Antibody mutations against a HicB family antitoxin

The target is a type II toxin-antitoxin system HicB family antitoxin from a Chloroflexota bacterium: MMEYKGYIAETEYDDIAKVYCGSVTNTAPCPIAIFHADHPEDMMREFQVSVDEYLDWCAEDGVEPVRPHTHTA

The starting antibody Fv, with heavy (HC) and light (LC) chains each numbered sequentially: VH: EVQLVESGGALVQPGRSLRLSCAASGFTISSYDMHWVRQAPGKGLEWVSGISSRGGRTGYADSVKGRFTISRDNAKNSLYLQVNSLRAEDTALYYCVKYRILPSYNNPGSFVPHYWGQGTLVTVSS VL: DIVMTQFPLSLPVTPGEPASISCRSSQSENSKILSLLIDWYLQKPGQSPQLLIYLASFRASGVPDRFSGSGSGTDFTLKISRVEAEDVGVYYCMQIFPSRTFGQGTRLEIK

All structures and binding changes here are a computational model's predictions, not measurements.

What does LC F97L do in CDR-L3?

Prediction: Computed binding goes down. F97 rests against target V19 and H36. With leucine the model finds no reliable pose, so contacts cannot explain the loss.

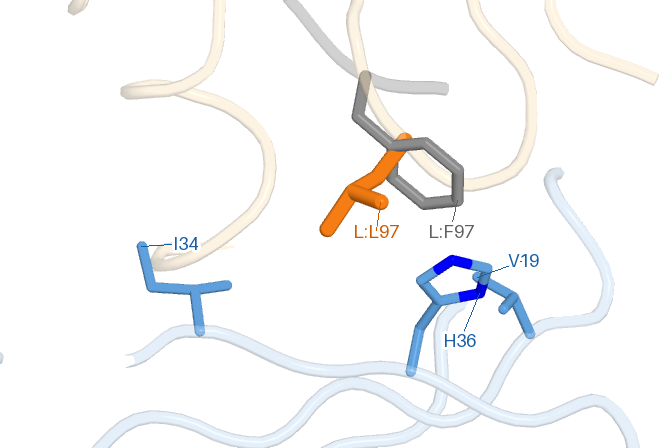
LC F97L near target V19, I34 and H36, with the old side chain gray, the new one orange and target residues blue. Throughout, dashed lines are the polar contacts of just the one model drawn; only those that persist from model to model count as bonds in the text.

How does LC F58K in CDR-L2 fare?

Prediction: The calculation disfavors it. F58 lies against target P29 and C30, a nonpolar patch that plausibly suits a ring better than a charge. The lysine variant's pose is too uncertain to confirm this.

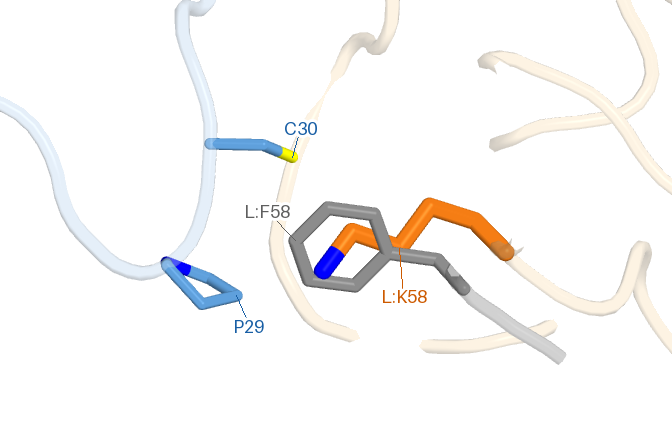
LC F58K near target P29 and C30.

What happens with HC R57K in CDR-H2?

Prediction: Computed binding holds about steady. Lysine keeps arginine's salt bridge to target E46, suggesting either positive side chain serves. HC Y105 gains contact with target A28, but the starting design remains the template.

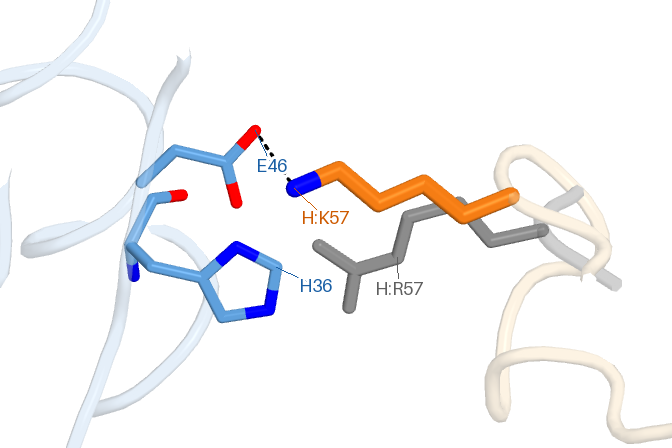
HC R57K near target H36 and E46.

What comes of HC G55R/Y105E/P113F, in CDR-H2 and CDR-H3?

Prediction: Computed binding goes up, and this becomes the template. None of the original three residues holds a steady contact. R55 now forms a salt bridge with target E46 and leans on V49. E105 lies along target E64 and V66, with a backbone-to-backbone hydrogen bond to E64 and another bond to the R67 backbone. F113 stays off the target.

The pose also shifts. HC R54 pairs with target E60 and HC L102 meets target Y54 and D61, while HC Y32 and S53 lose contacts. This trial alone cannot divide the credit.

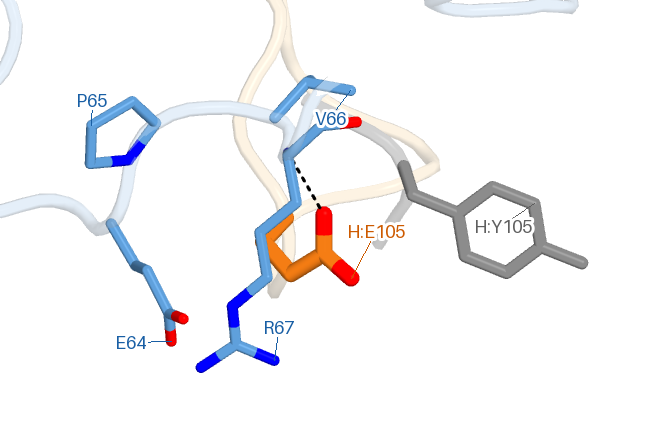
HC Y105E near target E64, P65, V66 and R67, with the old binder laid onto the new pose.

What is the effect of HC S110T in CDR-H3?

Prediction: There is little change in computed binding, and the template stays. Serine has no steady contact, and the slightly bulkier threonine only grazes target C30. Elsewhere, HC R57 comes near the similarly charged target R45.

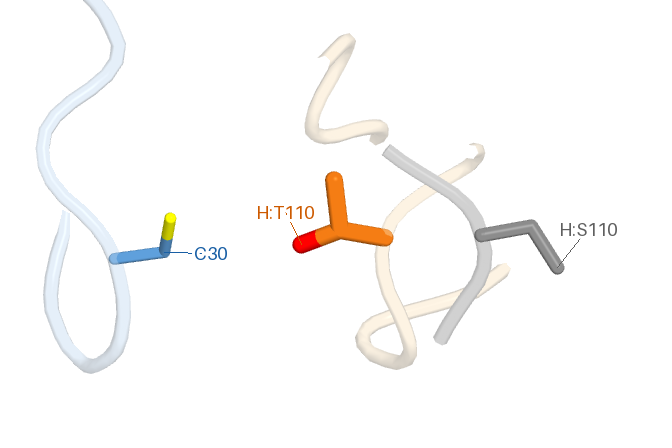
HC S110T near target C30, with the old binder laid onto the new pose.

How does LC I96S in CDR-L3 fare?

Prediction: The calculation favors it, and it joins the template. Neither residue makes steady contact with the target, so the interface offers no explanation. An indirect effect on loop shape is possible.

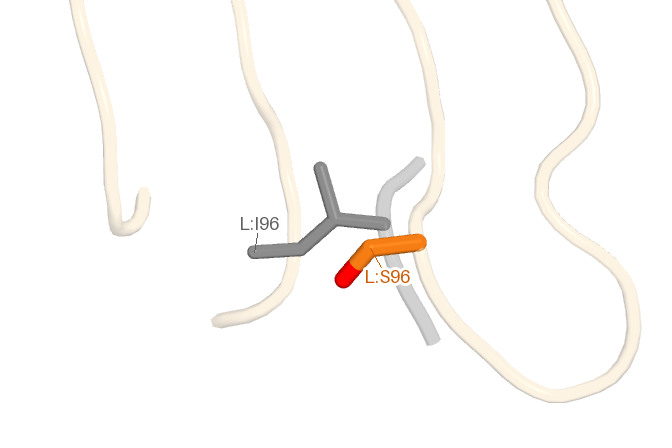
LC I96S, with no target residue close enough to draw.

What does HC S110T do on this template?

Prediction: Computed binding goes down. Again threonine merely brushes target C30, where serine has no lasting contact. The template now includes LC S96, but the contacts do not show why the outcome differs.

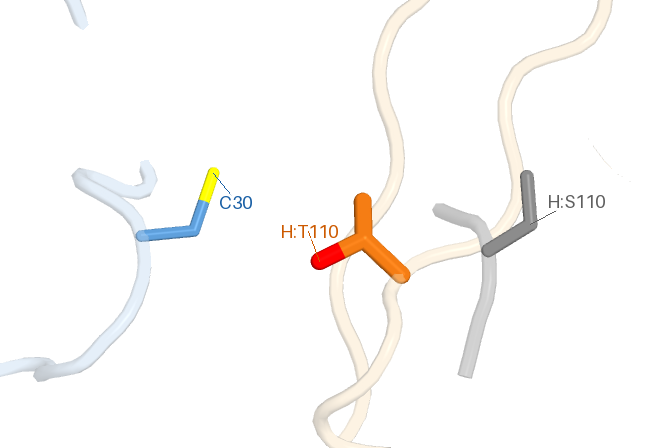
HC S110T near target C30, with the old binder laid onto the new pose.

What happens when HC F113Y is combined with LC F58G/F97W?

Prediction: Computed binding falls sharply. Y113 adds a hydrogen bond to target D61, HC S31 gains a backbone hydrogen bond with target W57, and W97 keeps the contacts with target V19 and H36. G58, lacking a side chain, loses target P29. That loss would fit the F58K result, though tryptophan's bulk or the new tyrosine could also contribute.

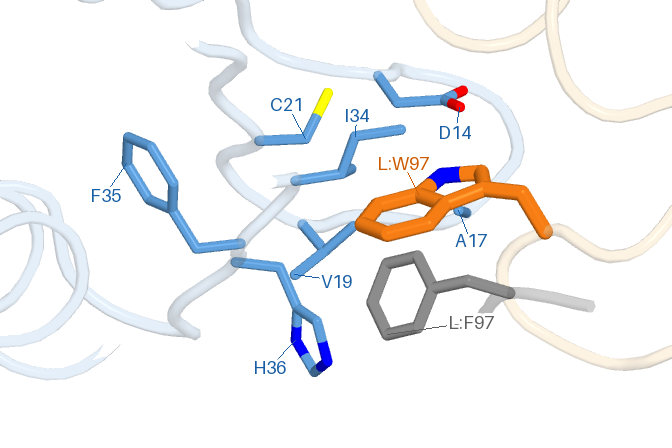
LC F97W near target V19, H36 and neighboring residues.

What does LC F97L do on this template?

Prediction: Computed binding rises, and the mutation is carried forward. Leucine keeps target H36 but gives up V19. LC S31 trades a hydrogen bond to target E12 for one to D14, and also rests against D14. The same mutation is disfavored in the starting design, so its value appears to depend on the surrounding sequence, perhaps including neighboring LC S96.

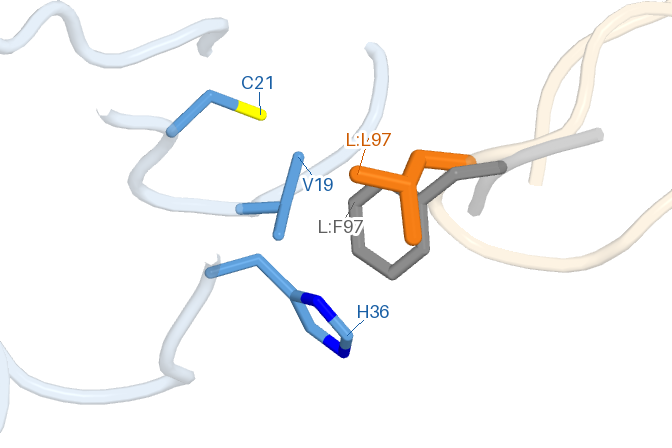
LC F97L near target V19, C21 and H36.

What comes of HC S104D in CDR-H3?

Prediction: It is strongly disfavored by the calculation. Serine sits against target V63, whereas aspartate finds no steady partner. HC L102 loses target C58, HC P103 loses target I32, and HC E105 loses its backbone bond to target E64, although HC P108 gains target P29. A negative charge beside nonpolar V63 and acidic E64 probably unsettles the loop.

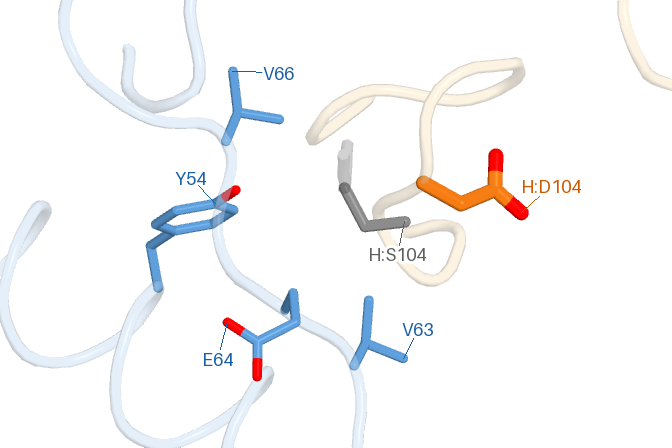
HC S104D near target Y54, V63, E64 and V66.

How does HC F111W fare together with LC L34P/L55G?

Prediction: Computed binding drops steeply. The pose shifts, and W111 meets target I32, A33 and I34 instead of C30. In CDR-L1, L34 touches target D14 and C21 and forms a backbone hydrogen bond with E12. Proline, which has no backbone NH, loses all this and only skims target S23. In CDR-L2, position 55 has marginal contact before and after. HC L102 also leaves target Y54, C58 and D61. No single mutation can be blamed.

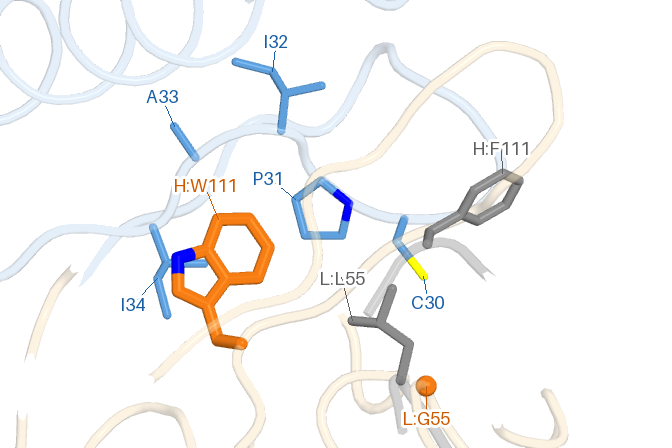
HC F111W and LC L55G near target C30 through I34, with the old binder laid onto the new pose.

What is the effect of HC R55I/R100V/P103I?

Prediction: The calculation disfavors it heavily. I55 loses target E46 and V49. In CDR-H3, V100 loses arginine's salt bridge to target D61 and its contact with W57. I103 keeps target C30 and the backbone hydrogen bond with Y54, but no longer nestles against I32 and Y54. HC S104 and F111 lose contacts too. Both lost charges and a poorer loop fit may matter.

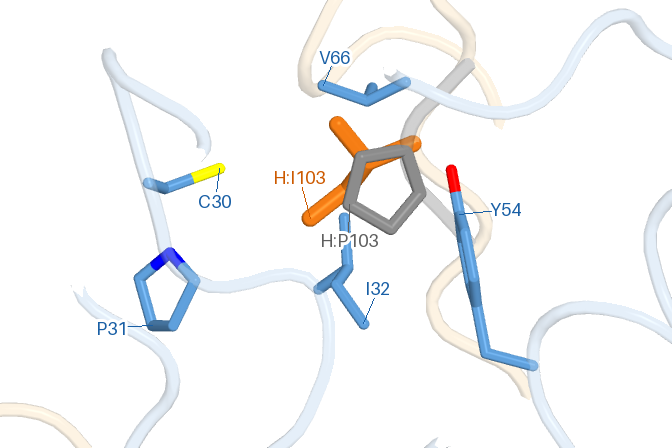
HC P103I near target C30, P31, I32, Y54 and V66.

What happens with HC R55H?

Prediction: Computed binding is essentially unchanged, so the template keeps arginine. Histidine gives up the salt bridge to target E46, retains V49, and touches and hydrogen-bonds to E53. That salt bridge therefore seems replaceable by another polar contact.

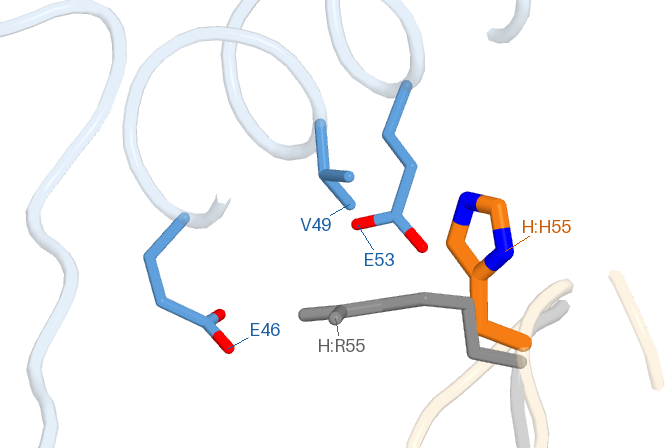
HC R55H near target E46, V49 and E53.

What does LC S28Y do in CDR-L1?

Prediction: Computed binding goes down. Both residues make a backbone hydrogen bond with target D14, and the larger ring adds no contact. The contacts leave the decline unexplained.

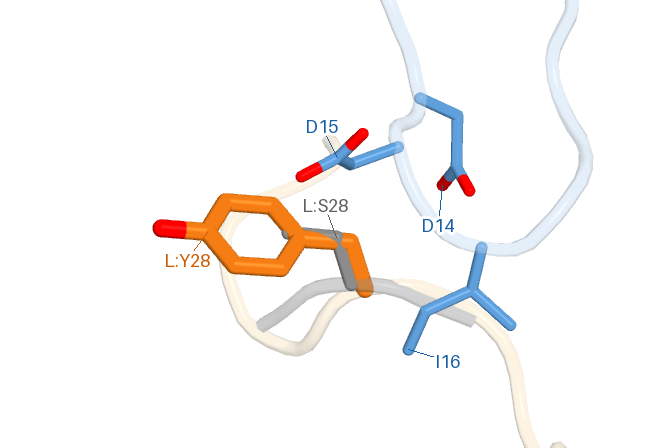
LC S28Y near target D14, D15 and I16.

How does HC E105Y fare?

Prediction: Computed binding falls a long way. Restoring tyrosine keeps contact with target V66 but loses E64 and the bond to the R67 backbone. This isolates E105 as important in this template, probably because it fits along the target loop and bonds to its backbone.

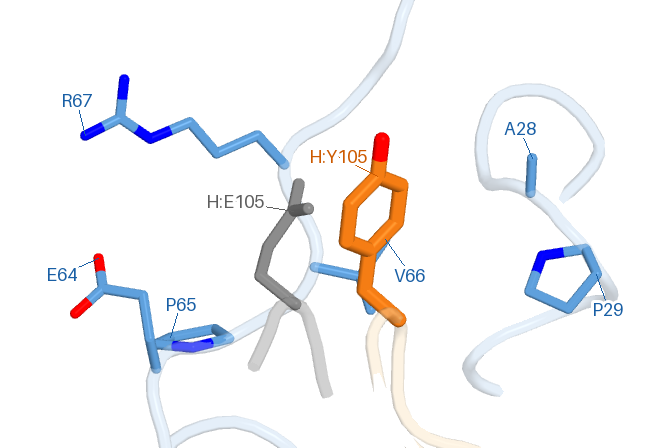
HC E105Y near target A28, P29 and E64 through R67.

The best design carries HC G55R/Y105E/P113F and LC I96S/F97L, with a confidently modelled interface and computed binding far above the start: VH: EVQLVESGGALVQPGRSLRLSCAASGFTISSYDMHWVRQAPGKGLEWVSGISSRRGRTGYADSVKGRFTISRDNAKNSLYLQVNSLRAEDTALYYCVKYRILPSENNPGSFVFHYWGQGTLVTVSS VL: DIVMTQFPLSLPVTPGEPASISCRSSQSENSKILSLLIDWYLQKPGQSPQLLIYLASFRASGVPDRFSGSGSGTDFTLKISRVEAEDVGVYYCMQSLPSRTFGQGTRLEIK

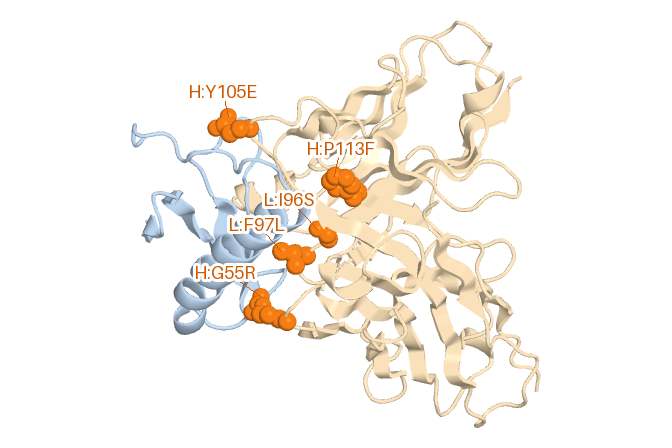
The final complex, with the target pale blue, the binder pale orange and side chains that differ from the start as orange spheres.

What does this target want from a binder?

The predictions favor a CDR-H3 fitted closely to the target loop from V63 to R67, with small, uncharged serine at HC 104 and glutamate at HC 105. Nonpolar HC L102, P103 and F111 cover target C30, I32, Y54, W57 and C58, while HC R54 and R100 pair with target D56 and D61, though none of these is tested alone. Near target E46, HC 57 accepts arginine or lysine, and HC 55 arginine or histidine.

On the light chain, the calculation favors phenylalanine at 58 against target P29 and C30, serine at 96 and, in the improved background, leucine at 97 against target H36. LC residues 28 and 31 to 34 hold the target strand around E12 and D14, largely through backbone hydrogen bonds.

The predictions argue against aspartate at HC 104, tyrosine at HC 105 or LC 28, lysine at LC 58 and, in the later template, threonine at HC 110. Proline at LC 34, glycine at LC 58 and loss of HC R100 are suspect, but appear only within disfavored combinations.